Mutational analysis of a minibinder against a DUF3276 family protein

The target was a DUF3276 family protein from Spirochaetales, possibly one domain of it, and the binder was an 85-residue miniprotein. All structures and outcomes here were computed, and none was measured.

Target sequence: MGQRGELFSTRFFAEEGRKTYFFNVKENRYHDIYLNIVESRKTERGFRRSSVVVFQENLDMFAISIEQVISCIQHRQDNCGQSFTVDNGRREYTLKLASQGKPALQITESRQDDSGFHREMVYVSTGVLDIFMARFKSALSYANTAIQNGRGYAEPETSTPYQTDSDD

Starting binder: MRRRERRRKLAELYDLIDRLEAQRGDVAEAERLIAEIAALLRSLGLDNFRFQFFPGGEEAFFISLKYFARMLRLLLRRYERRRRR

The two are predicted to dock like this:
């Protein structure tokens, strides 16, 4: 399960095993923590993967957005969707109820960098949104704990003076 | 925009957000608060945030307000950090 830089991983199977969703918490070479959501789908030619990456500074907005859109879908509302941009407009997340074909949560990550434009899409059948959200929350909880333990930003200053030999 | 005016608008936004999150069944008041918030966000150049309300029942509407409030607070925190630089 653990790859280099992987701190946590959880998964679930969907569509009678034809899809697997992974929720990976990883650390890059700069010690930034990020969440990697992967949809792996069985096809005639093997497995096809799509993945969305959410860096630690964007985890809170992404988490609120995905919870809101899933809640909208589960209350059977029209036009369930939300998008937001980060990184000075270079990255955009769109979460919506996909209207074509079987109903599904569509998560889209679009980004522009020096190598060009990149887009990744993960689709989650509405029938498994409860399981998807539970696994997402597990990974998010791990990521937030890792961030607070000094992976990705400085530890908060404590109120006790007896920790003066720490980095704070 | 002057620093004092910006600070006043931000204080008003945080108050409106708190009042919006506290709404429990008055759809008309919640909609008035959302409109006031939207106007203040436009005056600060923060009008690229999008929020969709659930058509239909009041329960879903009020559930969405807590998410809207949380997103707005994060947006305002980011705006404040950028202005300090």
């Amino acid at each position: 399960m653990g790859q280099r830089g992987e701190l946590f991983s959880t998964r679930f199977f969907a569509e009678e095993g034809r899809k697997t969703y992974f929720f990976n918490v990883k650390e890059n070479r700069y010690h930034d923590i990020y969440l990697n959501i992967v949809e792996s789908r069985k096809t005639e030619r093997g497995f096809r993967r799509s993945s969305v990456v959410v860096f630690q500074e964007n985890l809170d907005m992404f988490a609120i957005s995905i919870e809101q859109v899933i809640s909208c879908i589960q209350h059977r509302q029209d036009n369930c969707g939300q998008s937001f941009t980060v990184d000075n407009g270079r990255r955009e997340y769109t979460l919506k109820l996909a209207s074509q074909g079987k109903p599904a949560l569509q998560i889209t990550e679009s980004r522009q960098d020096d190598s060009g434009f990149h887009r990744e899409m993960v689709y989650v059948s509405t029938g498994v949104l409860d399981i998807f959200m539970a696994r997402f929350k597990s990974a998010l909880s791990y990521a937030n704990t890792a961030i607070q333990n000094g992976r990705g930003y400085a530890e908060p200053e404590t109120s006790t003076p007896y920790q003066t030999d720490s980095d704070d | 925009m002057r620093r004092r005016e910006r600070r006043r608008k931000l204080a008003e936004l945080y108050d409106l957000i708190d009042r919006l999150e506290a709404q429990r069944g008055d759809v008309a008041e919640a909609e008035r608060l959302i409109a006031e918030i939207a106007a203040l966000l436009r005056s600060l150049g923060l009008d690229n945030f999008r929020f969709q309300f659930f058509p239909g029942g009041e329960e879903a509407f009020f559930i969405s307000l807590k998410y809207f409030a949380r997103m707005l607070r994060l947006l305002l925190r980011r705006y404040e950090r950028r202005r300090r630089r």

The site comprised a helical face of the target, including Glu57, Asp60, Met61, Ile64, Glu67 and Gln68, and the adjoining loop and strand. The binder's third helix lay along this face through Tyr67, Arg70, Met71, Leu74 and Arg78, while its loop residue Phe54 rested against target Cys72.

Candidate 1. F54L + I63S weakened predicted binding relative to the starting design. Binder Phe54 and Ile63 had contacted target Cys72 and His75, and the variant could not be placed reliably. Shrinking two hydrophobic side chains at once may have left too little contact in that area.

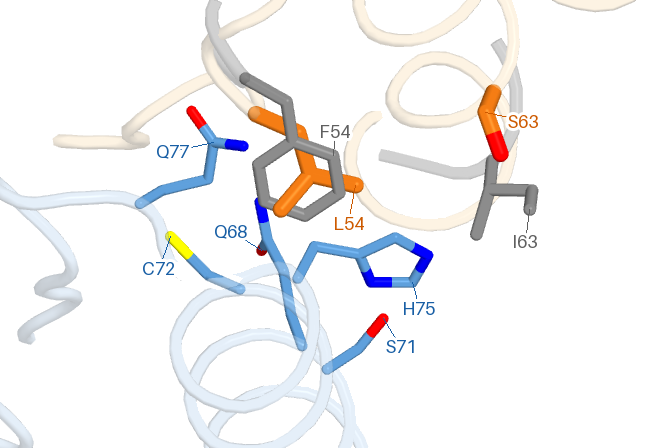
F54L + I63S near target Cys72 and His75, with old side chains gray, new ones orange and target residues blue. In every panel, a dashed line is a polar contact in that particular model; the discussion ignores those that don't recur across predictions.

Candidate 2. With M71I + R78M, the binder was predicted to bind about as before. Binder Ile71 kept methionine's hydrophobic contacts with target Met61 and Ile64. Binder Met78 lost arginine's hydrogen bonds to target Asn58 and the Glu57 backbone, so these appeared dispensable in this combination. The starting design was retained.

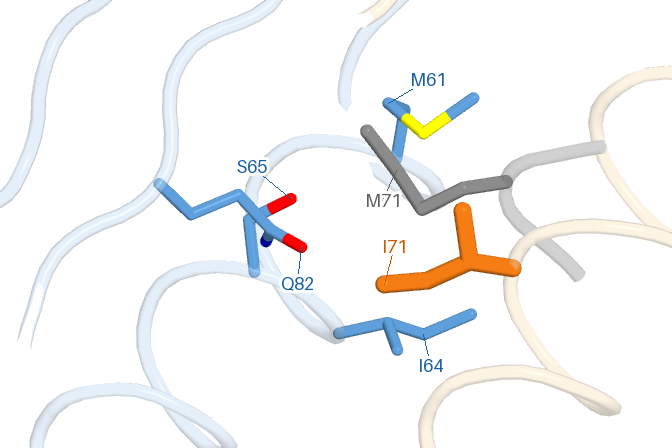
M71I beside target Met61 and Ile64.

Candidate 3. Once Q52Y + Y67K was in the sequence, expected affinity was lower, and no dependable binding mode emerged. Binder Gln52 had only grazed the target, whereas Tyr67 had spanned target Ile64, Glu67 and Gln68. Lysine probably replaced that broad ring poorly, although the added bulk at 52 may also have interfered.

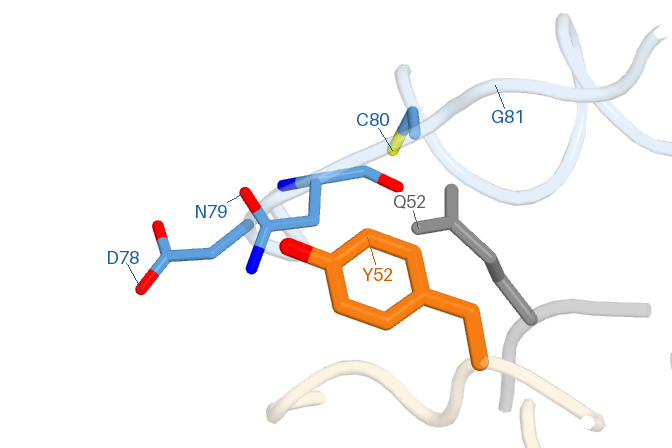
Q52Y overlaid on the earlier pose, near target Asn79 and Gly81.

Candidate 4. R50Y + L74F weakened predicted binding and left the binder's position uncertain. Binder Arg50 had lightly touched target Gln82, while Leu74 had nestled against target Asp60, Met61 and Ile64. A rigid phenyl ring may have been too large there, but neither mutation was tested alone.

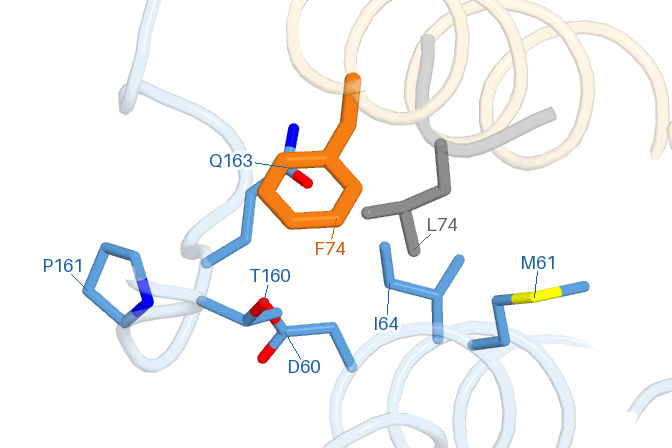
L74F beside target Asp60, Met61 and Ile64.

Candidate 5. The F49N + Y67H variant was predicted to bind more loosely, without a well-defined complex. Binder Phe49 had made only marginal contact with target Gln82. Histidine kept a ring at binder position 67, but a smaller, more polar one that plausibly covered target Ile64 less well.

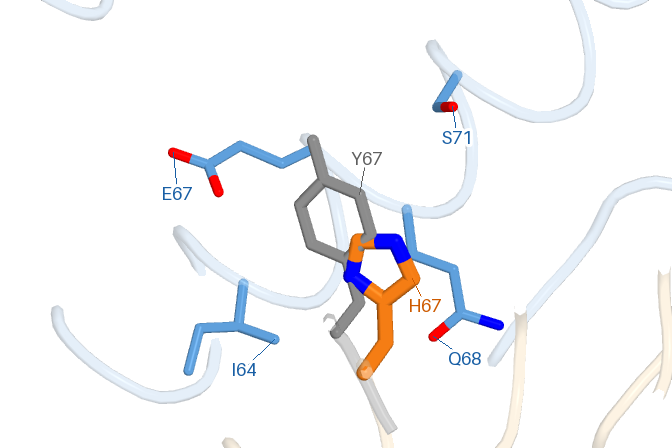
Y67H beside target Ile64, Glu67 and Gln68.

Candidate 6. Expected affinity fell with F54A + R78W, and the modelled arrangement was unreliable. Alanine removed the binder ring that had met target Cys72, and tryptophan replaced the arginine bonded to target Glu57 and Asn58. Since candidate 2 had tolerated losing that arginine, the missing ring or the bulky indole was the likelier cause.

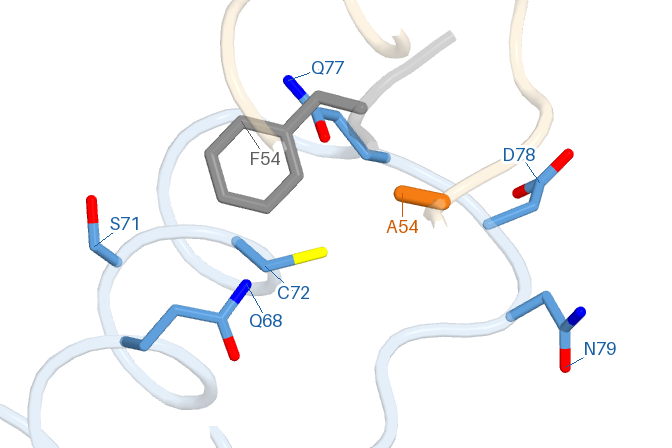
F54A near target Cys72 and Gln77.

Candidate 7. F54S + M71L left predicted binding about unchanged. Binder Ser54 gave up the contact with target Cys72, but Leu71 held target Met61 and Ile64 and also reached Gln82. Binder Asn48 gained hydrogen bonds to the backbone of target Thr85, perhaps offsetting the loss. The starting design remained the best so far.

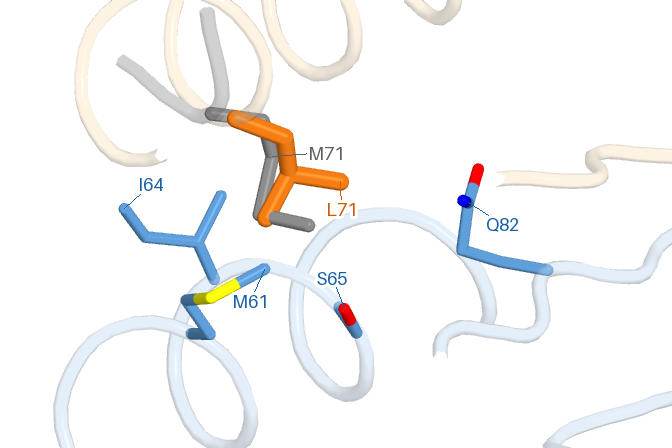
M71L among target Met61, Ile64 and Gln82.

Candidate 8. With F54L + M71H, the binder was predicted to bind more loosely and had no trustworthy placement. Methionine, isoleucine and leucine at binder position 71 had all contacted target Met61 and Ile64, so polar histidine probably suited this hydrophobic patch poorly. F54L may also have contributed.

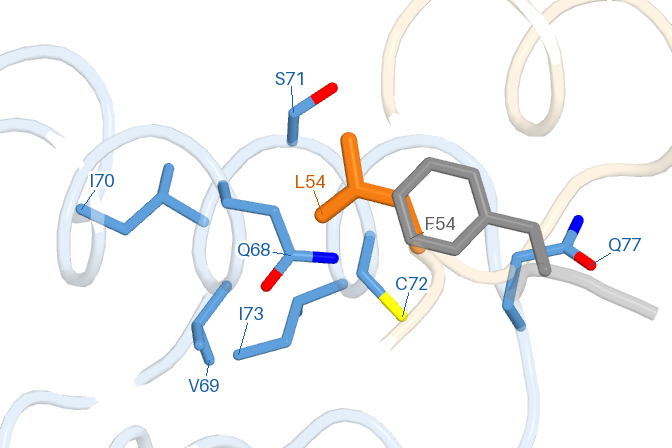
F54L overlaid on the earlier pose, near target Gln68 and Cys72.

Candidate 9. Once F51M + F68A was introduced, expected affinity was much higher, and this became the best design so far. Binder Phe51 had brushed target Gln82, and Met51 also lightly touched Ser83 and Phe84. Binder residue 68 had no steady target contact before or after. The clearer gains lay nearby, where binder Arg50 formed backbone hydrogen bonds with target Thr85 and binder Asn48 met target Asn88. Removing two bulky rings may have let the binder's strand settle alongside the target's, though neither mutation could be credited alone.

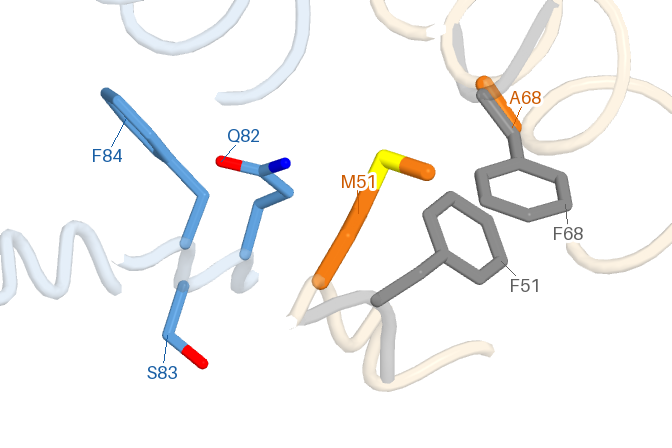
F51M + F68A, with the old binder overlaid on the new pose, near target Gln82, Ser83 and Phe84.

Candidate 10. F54A + R78Q greatly weakened predicted binding relative to the best design so far, leaving no credible pose. In that design, binder Phe54 lay against target Gly81 and Gln82 and shared a backbone hydrogen bond with Gly81. Binder Arg78 bonded to the target Glu57 backbone and formed a salt bridge with Asp60. The mutations removed both the ring and the charge, and either loss could have mattered.

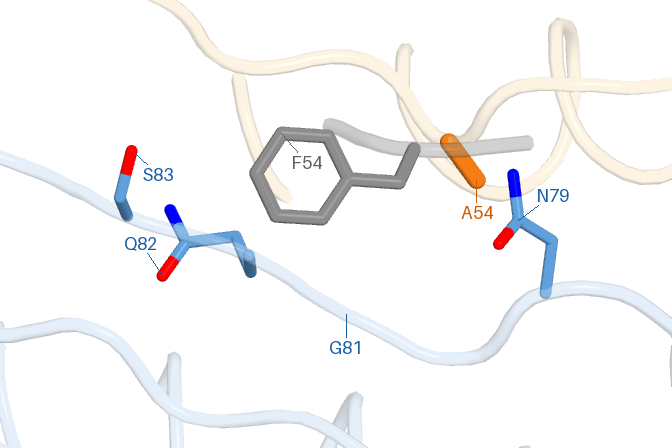
F54A overlaid on the earlier pose, near target Gly81 and Gln82.

Candidate 11. The N48D + F49L variant was predicted to bind far more loosely. Binder Asn48 had engaged target Thr85 and Asn88, and Phe49 had contacted target Met61, but neither replacement kept a steady contact. The binder shifted, Arg50 lost its bonds to target Thr85, and Phe54 returned to target Cys72. The original pair therefore seemed to help hold the strands together.

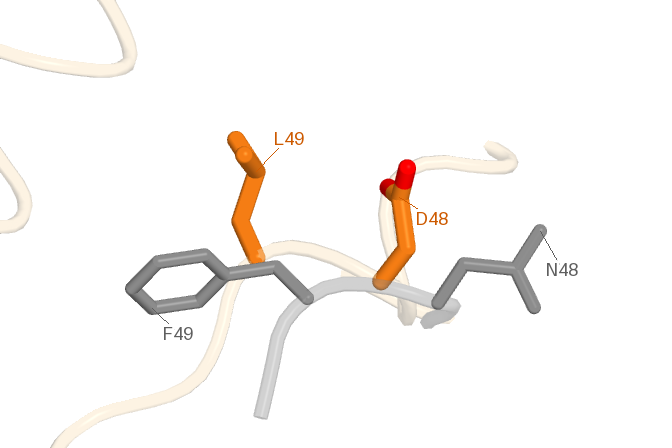
N48D + F49L, with the old binder overlaid on the new pose and no target residue close enough to draw.

Candidate 12. Expected affinity was lower with N48D + Y67T. Binder Asp48 preserved asparagine's contacts this time, pointing to F49L as the likelier problem in candidate 11. Binder Thr67 touched only target Gln68, losing Ile64 and Glu67, and the salt bridge from binder Arg70 to target Glu67 disappeared. Threonine was probably too short to replace tyrosine.

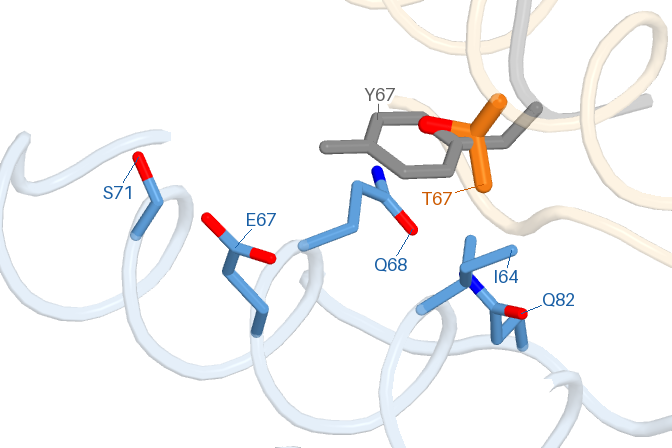
Y67T beside target Ile64, Glu67 and Gln68.

Candidate 13. N48Q + L74N greatly weakened predicted binding, and the complex could not be modelled with confidence. Glutamine lengthened the binder side chain that had met target Asn88. Asparagine replaced binder Leu74 with a polar amide, a likely mismatch for target Met61 and Ile64, although the two effects were not separated.

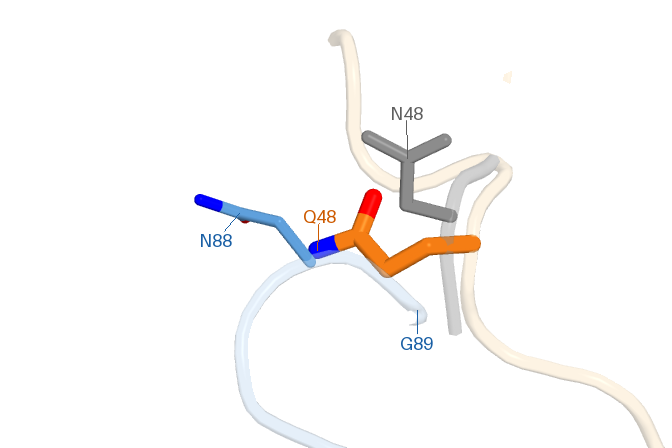
N48Q overlaid on the earlier pose, near target Asn88 and Gly89.

Candidate 14. With F54Y + L75F, the binder was predicted to bind much more loosely. Binder residue 54 left target Gly81 and Gln82 for Cys72 and Gln77, and hydrogen-bonded to the target Gln68 backbone. Binder Phe75 only skimmed target Met61, which leucine had contacted fully. The pose shifted and binder Asn48 and Phe49 lost their contacts, suggesting that the new bond did not compensate for the displacement.

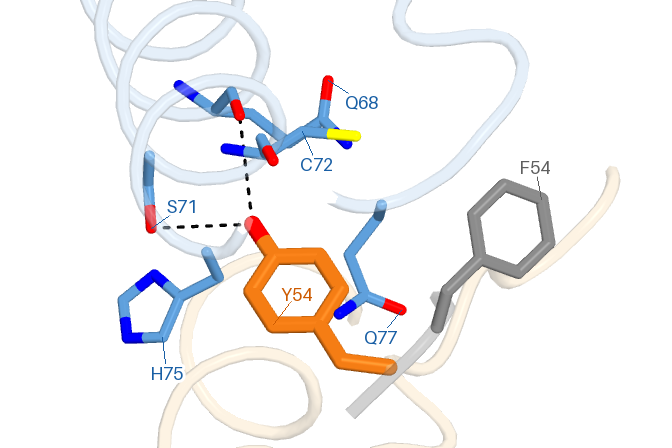
F54Y, with the old binder overlaid on the new pose, near target Gln68, Cys72 and Gln77.

Candidate 15. Once F54S + R70I was in the sequence, expected affinity was far lower and the binding mode was unresolved. Binder Ile70 could not reproduce arginine's salt bridge with target Glu67. Ser54 had been tolerated in candidate 7, but the binder's phenylalanine may have mattered more now that it lay against target Gly81 and Gln82.

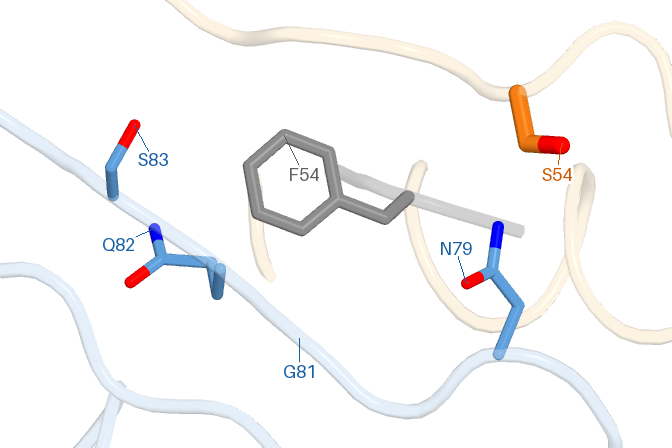
F54S overlaid on the earlier pose, near target Gly81 and Gln82.

Candidate 16. A39E + R78Q greatly improved predicted binding and was carried forward. Binder residue 39 had no steady target contact in either form. Binder Gln78 kept the hydrogen bond to the target Glu57 backbone but lost the Asp60 salt bridge, while binder Gln52 and Met71 gained contacts with target Gln82. These changes did not fully explain so large a gain or assign it to one mutation. They did suggest that F54A had been the main liability in candidate 10.

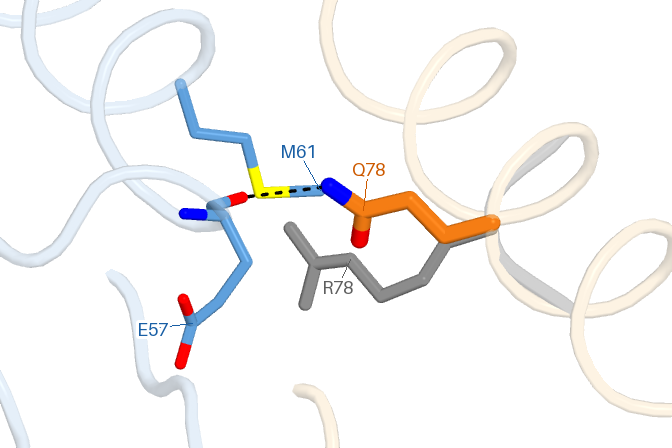
R78Q, with the old binder overlaid on the new pose, near target Glu57 and Met61.

Candidate 17. The K9A + Q52P variant was predicted to bind far more loosely than the best design so far. Binder residue 9 stayed clear of the target. Binder Gln52 had made backbone hydrogen bonds with target Gln82 and Ser83, whereas Pro52 merely rested against target Gln68. The binder shifted, losing its Asn48 and Phe49 contacts. Proline lacks a backbone NH and probably broke the strand pairing.

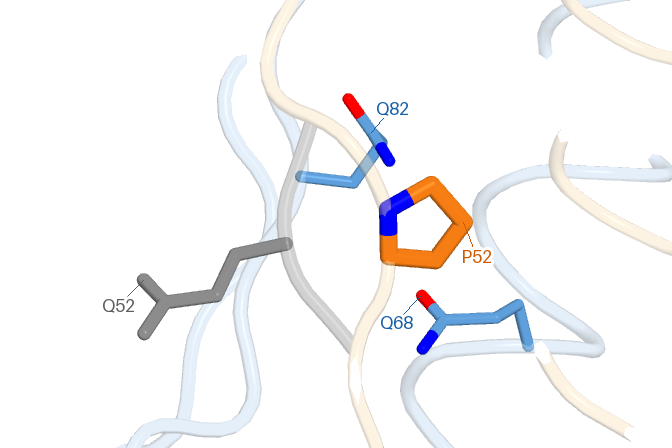
Q52P, with the old binder overlaid on the new pose, near target Gln68 and Gln82.

The best design overall was candidate 16, carrying A39E + F51M + R78Q + F68A. It had a confidently modelled interface and far stronger predicted binding than the starting design.

Final binder: MRRRERRRKLAELYDLIDRLEAQRGDVAEAERLIAEIAELLRSLGLDNFRMQFFPGGEEAFFISLKYAARMLRLLLRQYERRRRR

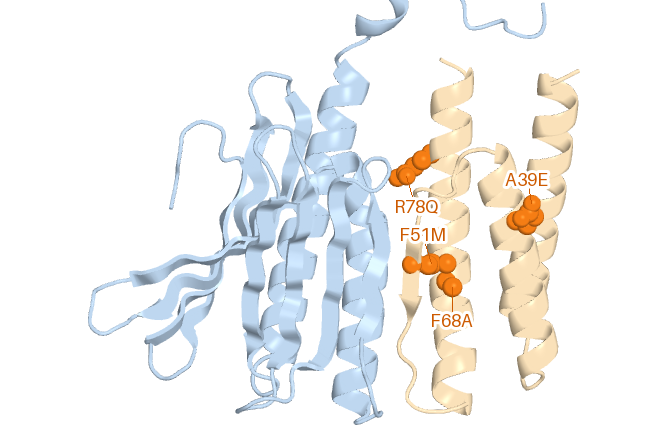
The final complex, with the target pale blue, the binder pale orange and the mutated side chains as orange spheres.

The predictions favored a binder that engaged both the target's strand and its helix, although paired mutations made each residue preference an inference. On the strand side, binder Arg50, Gln52, Phe54 and Gly56 made backbone hydrogen bonds with target Thr85, Ser83, Gly81 and Asp78, respectively. This pairing was best supported by phenylalanine at binder positions 49 and 54, with methionine at 51 and alanine at 68.

On the helix side, the predictions favored tyrosine at binder position 67, aliphatic side chains at 71 and 74 against target Met61 and Ile64, and arginine at 70 opposite target Glu67. Neutral glutamine sufficed at binder position 78. They argued against proline in the binder's strand, polar residues at 71 or 74, non-aromatic or smaller replacements for Tyr67, and new aromatic bulk at 74, 75 or 78.